The target is a bacterial riboflavin-specific deaminase.

Target sequence: MTRDELEHFMREALQEGRRAYPACAPNPPVGCVIVRDGAIIARGYTQPPFEHHAEPMALAAVEGSLEDAVMFVTLEPCSFHQKTPSCAREIIRRRVGALHAAMLDPHPRNRGAGIEMLRAADVVTSVGLGSAEARRDLEPHLWRPTD

Starting minibinder sequence: NNLMNLSPRERAILAKAKRRAKKAFKRMERQVAKLDKKVAKLKKKLKKAKKKKDKKGIDRTEDQIDKTYDQIDAAYANMVRQVVPIYREAAAQM

Predicted complex (target, then binder):
Amino acid sequence: MTRDELEHFMREALQEGRRAYPACAPNPPVGCVIVRDGAIIARGYTQPPFEHHAEPMALAAVEGSLEDAVMFVTLEPCSFHQKTPSCAREIIRRRVGALHAAMLDPHPRNRGAGIEMLRAADVVTSVGLGSAEARRDLEPHLWRPTD
Amino acid sequence: NNLMNLSPRERAILAKAKRRAKKAFKRMERQVAKLDKKVAKLKKKLKKAKKKKDKKGIDRTEDQIDKTYDQIDAAYANMVRQVVPIYREAAAQM
Repeated sequence: MTRDELEHFMREALQEGRRAYPACAPNPPVGCVIVRDGAIIARGYTQPPFEHHAEPMALAAVEGSLEDAVMFVTLEPCSFHQKTPSCAREIIRRRVGALHAAMLDPHPRNRGAGIEMLRAADVVTSVGLGSAEARRDLEPHLWRPTD
Repeated sequence: NNLMNLSPRERAILAKAKRRAKKAFKRMERQVAKLDKKVAKLKKKLKKAKKKKDKKGIDRTEDQIDKTYDQIDAAYANMVRQVVPIYREAAAQM
């Protein structure tokens, strides 16, 4: 996949995230796309509170193993559960071949643990693609140390 | 990239590390499979408690599901703690 293609698909994920706000509040407006053979095969974005995160929404739209697929997500997947399995666990369970995150989640319970979990499970990962735009979209909604 | 220039010795070191990491992951998968079956049984119990409007049963079962998810999270964290040093050790030998 070329650099231009990578940037294009992350921009698509950013656009998905912009669909989440304001209904997702107070949760961050995360966007996600799944790509196979140069085509987007699934999309997701943060649903209203107590509903799907971006990654589970995208994963639910496709069946089977995703070894030949690449996920683009605007924020690091969560490494821990709440009411449902963590997003990182579901990405591993579905055997997603590679994942590009635009930025790490600053939340103290995540803060790189999601990416570390994926890498340990042999998911190819990168962080930083589209980070300037992702930070502008997400930072006002993310955890801050003063709270 | 650096992987294309590995010596036979360095390729052997990395192959051993990958095999060890795969074993740790497979052990975690077997543990999680058992815990997933437990969650499935607890979800059936929760559905029955909701039909009976058994508030104490709902609370107990939701707590059991949450604790089982904690155990799954711990299994993944433990796998990460085993795998990271394996690759760190391999890199030091290369």

All structures and effects described here come from computational prediction and assessment of the modelled interface, not from measurement.

Q: In round 1, what does D70L/M79P do to the starting design, our first reference?

A: Predicted affinity decreases sharply, and the pair is dropped. In the reference, binder Asp70 rests against target His81 and binder Met79 against target Ala120, but the variant cannot be placed reliably. Proline disrupts helical backbone hydrogen bonding, making it a plausible cause within the binder's second helix, though Leu70 may contribute.

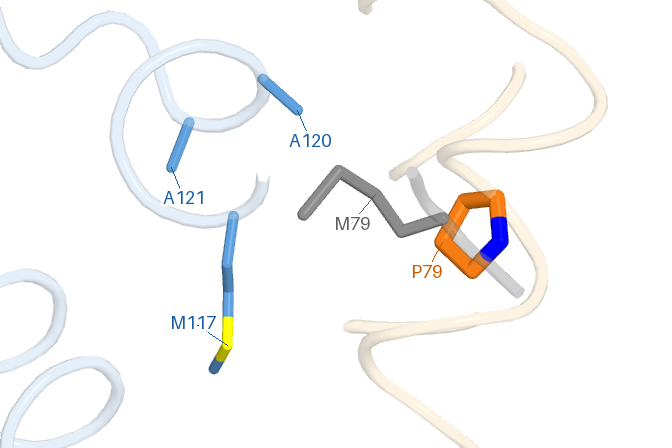
M79P is overlaid on the earlier design's pose near target Met117, Ala120 and Ala121, with the old side chain gray, the new one orange and target residues blue. The close-ups each come from a single predicted structure, whose polar contacts are dashed; a bond that most other predictions lack is treated as absent in the text.

Q: How does V84R fare in round 2?

A: Predicted affinity increases, making this the new reference. Binder Val84, on the second helix, only leans against target Glu116, whereas arginine forms a salt bridge with it. A long, positive side chain probably suits this acidic neighbor better. Binder Lys18 also gains a salt bridge with target Asp122.

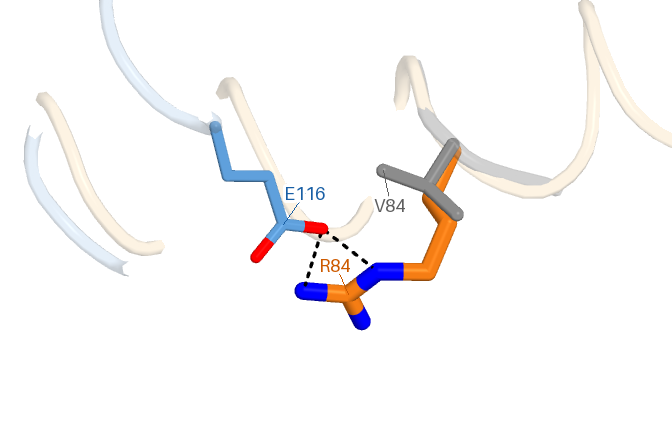
V84R is shown beside target Glu116.

Q: What happens with Y69M in round 3?

A: Predicted affinity is essentially unchanged, so the reference stays. On the binder's second helix, methionine lies against the same target loop residues as tyrosine: His81, Thr84 and Pro85. The aromatic ring and its hydroxyl appear dispensable.

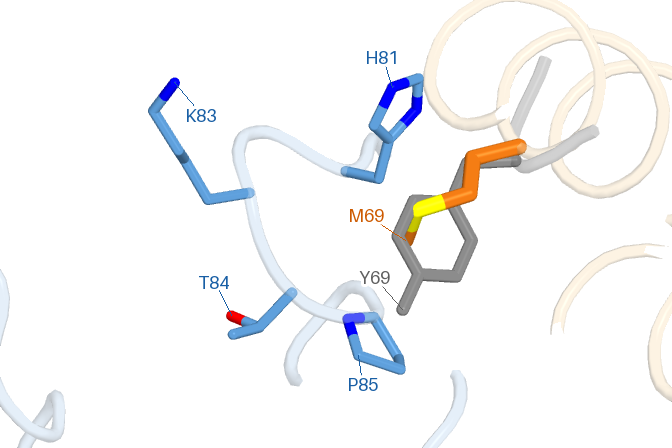
Y69M is shown with target His81, Lys83, Thr84 and Pro85.

Q: Round 4 tries F25W/Y69F. What follows?

A: There is a large decrease in predicted affinity, and neither substitution is kept. Binder Phe25, on the first helix, had packed against target Ile92 and Ala121, and binder Tyr69 against the His81 loop. No dependable binding arrangement emerges for the variant. Since methionine is tolerated at 69, the bulkier tryptophan is a reasonable suspect, but neither change is tested alone.

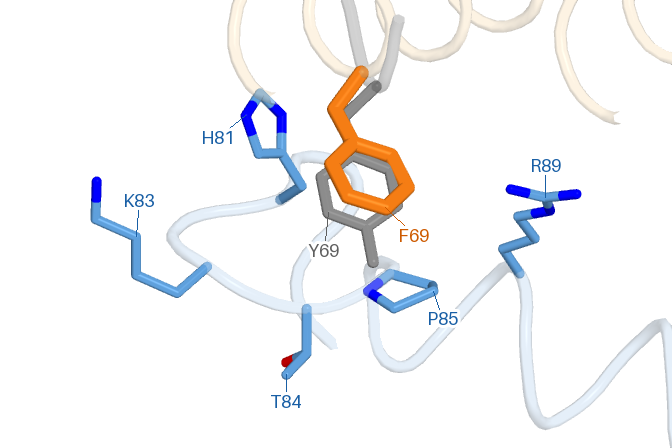
Y69F is shown near target His81, Lys83, Thr84, Pro85 and Arg89.

Q: What comes of A21R/F25R/Y69M in round 5?

A: Predicted affinity increases, and all three enter the reference. Binder Ala21 had no consistent partner, but Arg21 reaches from the first helix to form a salt bridge with target Asp122, while binder Lys18 loses its own. Binder Arg25 retains contact with target Ala121 and hydrogen-bonds to the backbone of Ile92 and Ala121, despite approaching the similarly charged target Arg95. Binder Met69 keeps the loop contacts. Because Y69M alone made little difference, the arginines probably supply the gain, in unknown shares.

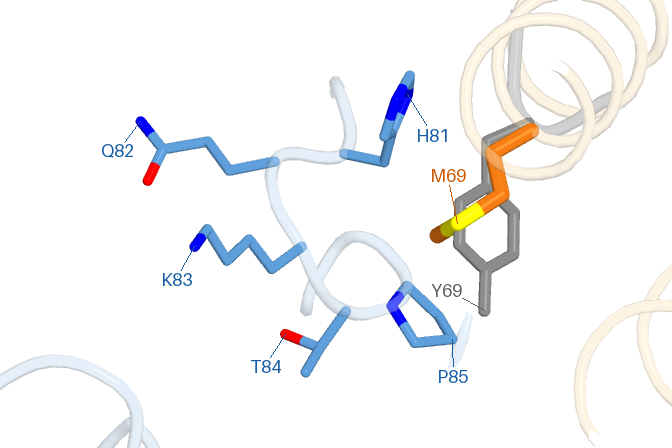
Y69M is shown against target His81, Gln82, Lys83, Thr84 and Pro85.

Q: Where does R21V/E29I/D73E lead in round 6?

A: To a steep decrease in predicted affinity, so the reference stands. In it, binder Arg21 and Glu29 form salt bridges with target Asp122 and Arg95, respectively, and binder Asp73 hydrogen-bonds to target His81. The variant's position on the target is uncertain. Valine and isoleucine cannot form salt bridges, and glutamate shifts the acidic group outward, so several anchors may be disturbed together.

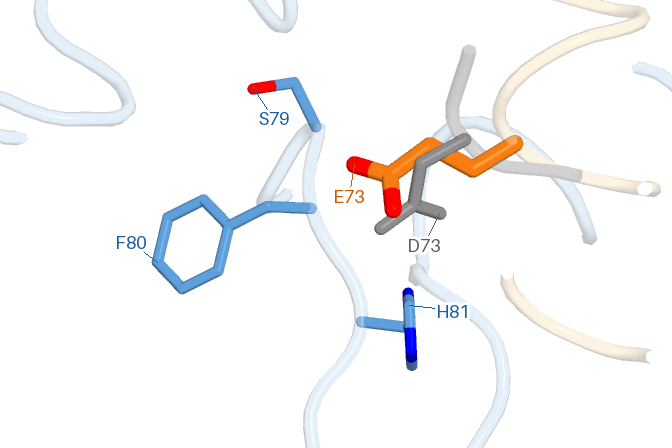
D73E is shown near target Ser79, Phe80 and His81.

Q: What is the effect of K53G in round 7?

A: Predicted affinity holds about level, and the substitution is not adopted. Position 53 lies in a binder loop, where neither lysine nor glycine makes lasting contact with the target.

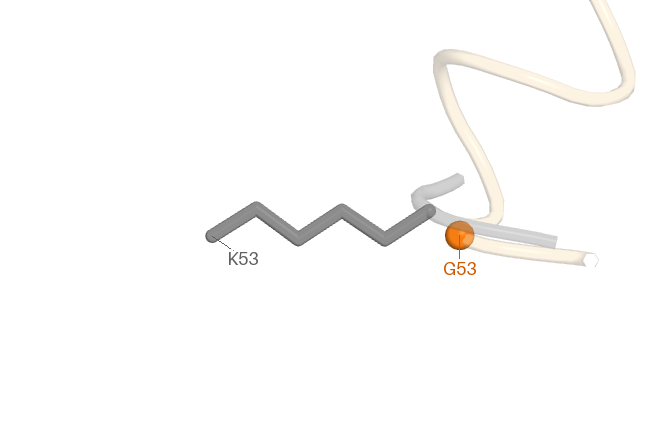
K53G is shown with no target residue close enough to draw.

Q: How does round 8 go, with K22N/M79V/Y87N?

A: Predicted affinity decreases, and the set is discarded. Binder Lys22 had grazed target Asp122, Met79 had packed against target Ala120, and Tyr87 had hydrogen-bonded to the backbone of target Arg119. None of the shorter replacements holds a steady contact, and binder Arg25 loses its hydrogen bond to target Ala121. Reduced reach may explain the result, though no single substitution can be blamed.

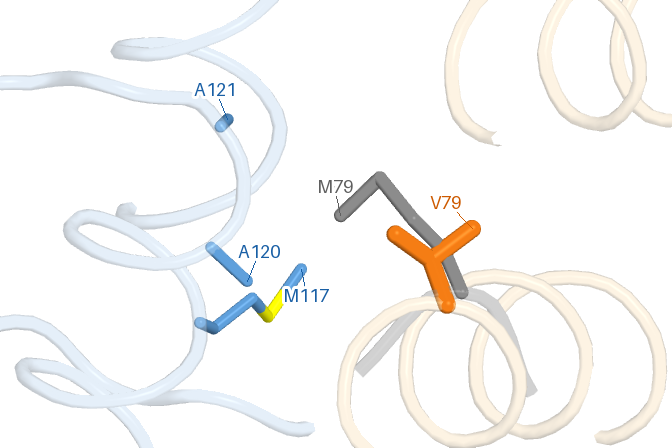
M79V is shown near target Met117, Ala120 and Ala121.

Q: What does R25L/E29Y bring in round 9?

A: A decrease in predicted affinity, leaving the reference in place. Binder Leu25 still touches target Ala121 but cannot make arginine's hydrogen bonds to the target backbone. Binder Tyr29 settles against target Ile92, replacing glutamate's salt bridge with target Arg95. Packing apparently fails to repay the lost polar interactions, even with the repulsion between binder Arg25 and target Arg95 removed.

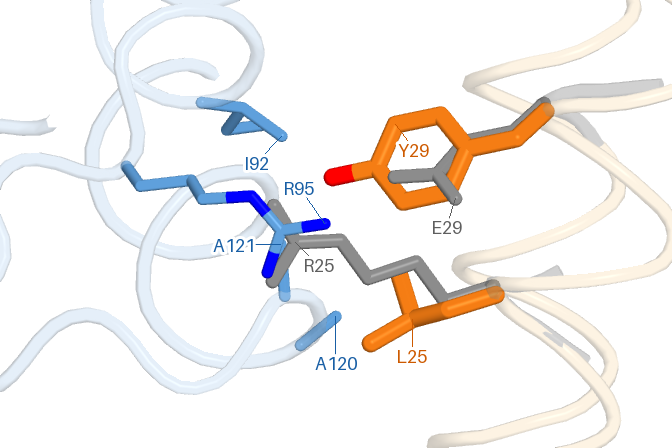
R25L/E29Y is shown with target Ile92, Arg95, Ala120 and Ala121.

Q: Round 10 tests D73E alone. What results?

A: Predicted affinity decreases, so aspartate stays. On the binder's second helix, Glu73 still packs against target Phe80 and His81 and bonds to the His81 backbone. However, the hydrogen bond to the histidine side chain disappears, as does the one from binder Asp66. The charge is the same, suggesting that glutamate's extra length upsets a closely fitted network.

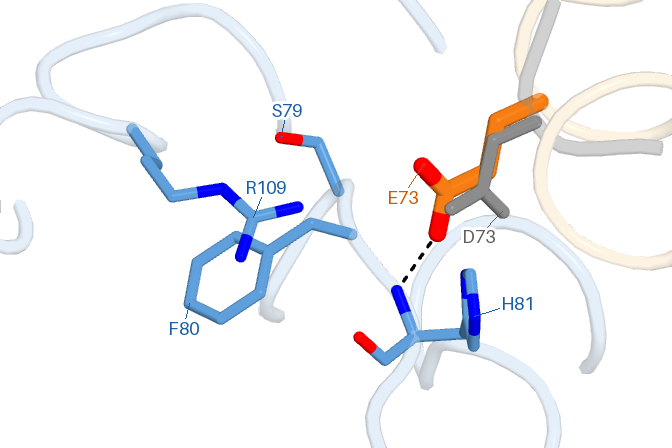
D73E is shown with target Ser79, Phe80, His81 and Arg109.

Q: What about Q71K in round 11?

A: It leaves predicted affinity much as it was and is not carried forward. Although position 71 is on the binder's second helix among interface residues, neither side chain engages the target consistently.

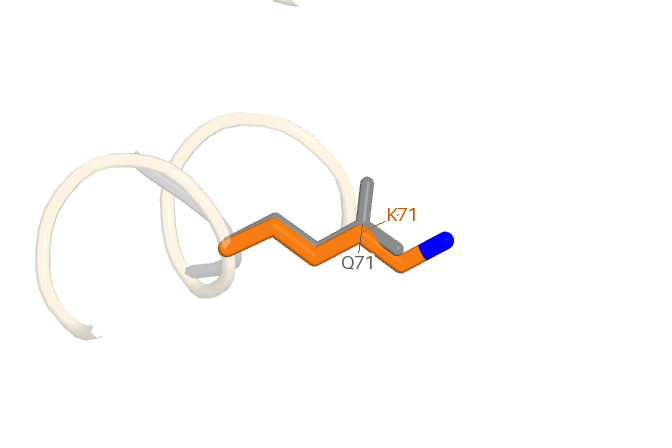
Q71K is shown without target residues, as none lies near enough.

Q: How does Y76D perform in round 12?

A: Predicted affinity decreases, and tyrosine is retained. From the second helix, binder Tyr76 packs against target Arg89, Ile92 and Met117. Aspartate keeps Met117 and forms a salt bridge with Arg89, but loses Ile92.

The neighbors rearrange too. Binder Glu29 switches from target Arg95 to Arg89, binder Val32 touches Arg89, and binder Asp36 loses its bridge there. Binder Arg25 leaves target Arg95 and pairs with Asp122. The new salt bridges seem a poor exchange for a broad ring covering a partly hydrophobic patch.

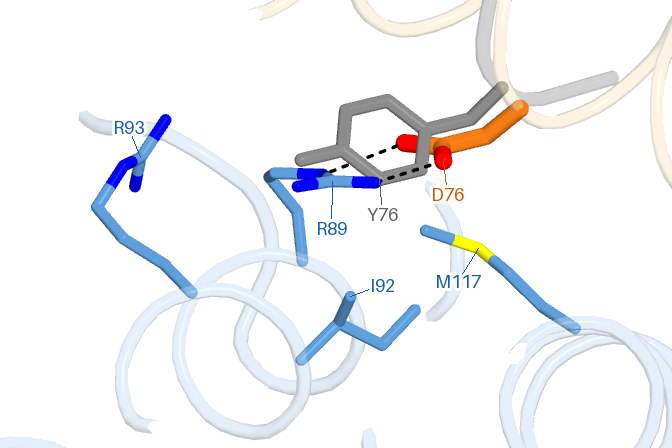
Y76D is shown among target Arg89, Ile92, Arg93 and Met117.

Q: What does M79G/V80P do in round 13?

A: Predicted affinity decreases greatly, and the reference is kept. Binder Met79 had contacted target Ala120, and binder Val80 target Glu116 and Met117. The variant yields no trustworthy docked structure. Glycine and proline both disfavor helices, so together they may distort this stretch as well as remove packing.

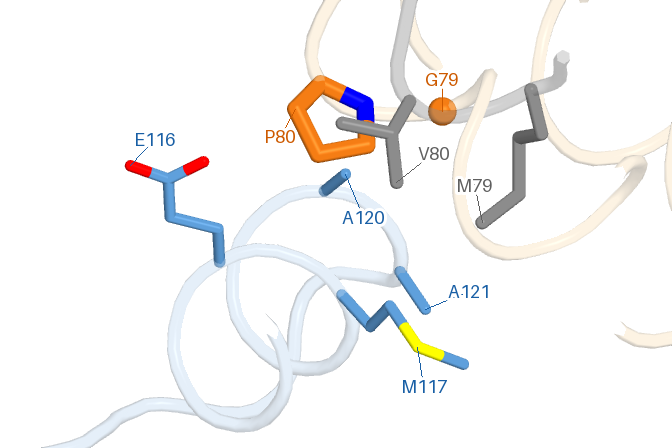
M79G/V80P is shown near target Glu116, Met117, Ala120 and Ala121.

Q: What is the outcome of E10D in round 14?

A: Predicted affinity barely moves, so Glu10 remains. Neither acid has a stable target partner from this spot on the binder's first helix. Binder Arg21 gains a hydrogen bond to the backbone of target Arg119, with no evident benefit.

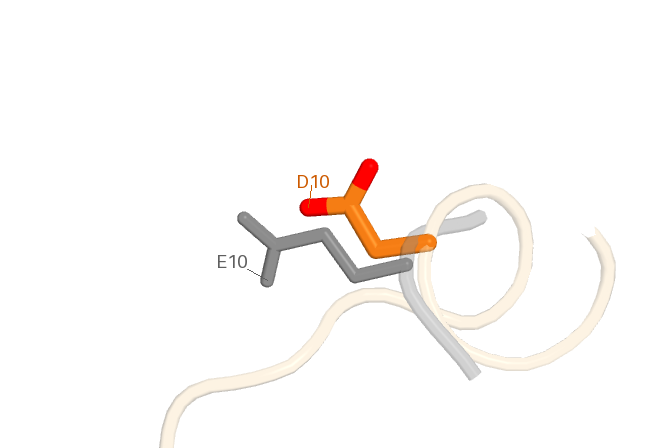
E10D is shown with no target residue within drawing range.

Q: How does M79F/Y87T turn out in round 15?

A: Predicted affinity increases, and the pair joins the reference. Binder Phe79 packs against target Ala121 as well as Ala120, which methionine already reached. Binder Thr87 gives up tyrosine's hydrogen bond to the backbone of target Arg119, while binder Lys18 comes to rest on target Asp122. The ring's wider coverage of the alanines is a likely explanation, although the substitutions are not tested separately.

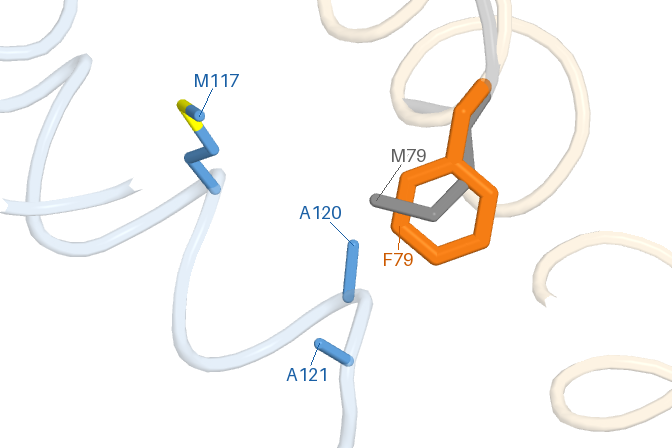
M79F is shown beside target Met117, Ala120 and Ala121.

Q: Which design is best overall?

A: The round 15 design, carrying A21R/F25R/Y69M/M79F/V84R/Y87T. Its interface is confidently modelled, and its predicted affinity is far above that of the start.

Final sequence: NNLMNLSPRERAILAKAKRRRKKARKRMERQVAKLDKKVAKLKKKLKKAKKKKDKKGIDRTEDQIDKTMDQIDAAYANFVRQVRPITREAAAQM

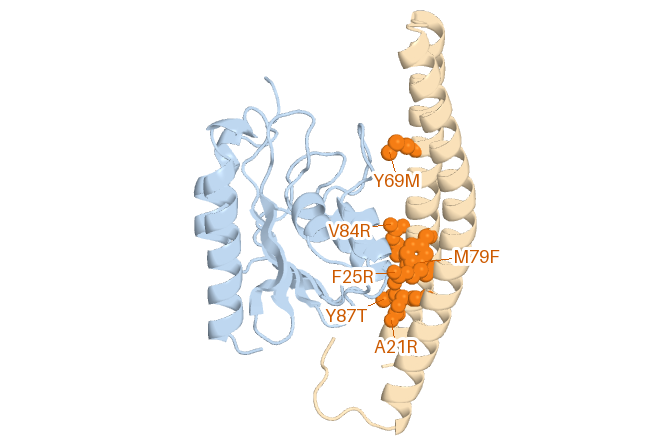
The final complex is shown with the target pale blue, the binder pale orange and side chains that differ from the start as orange spheres.

Q: What does this target want from a binder?

A: The predictions favor a hydrophobic center bordered by matched charges. Binder Tyr76 covers target Arg89, Ile92 and Met117, supported by binder Ile72 and Val80, while binder Phe79 and Val83 cover the alanine patch around target Ala120.

Around that center, they favor binder arginines at 21 and 84 for target Asp122 and Glu116, and at 25 for the target backbone. Binder Glu29 and Asp36 complement target Arg95 and Arg89. At target His81, the binder's short Asp73 is preferred, accompanied by Asp66, and either methionine or tyrosine serves at 69.

The predictions argue against lengthening Asp73 or replacing Tyr76 with a small acid. From combined substitutions, they also caution against proline or glycine at 79 and 80, tryptophan at 25, and trading the first helix's charged contacts for hydrophobic ones. The changes tried away from the contact surface, at 10, 53 and 71, offer no predicted gain.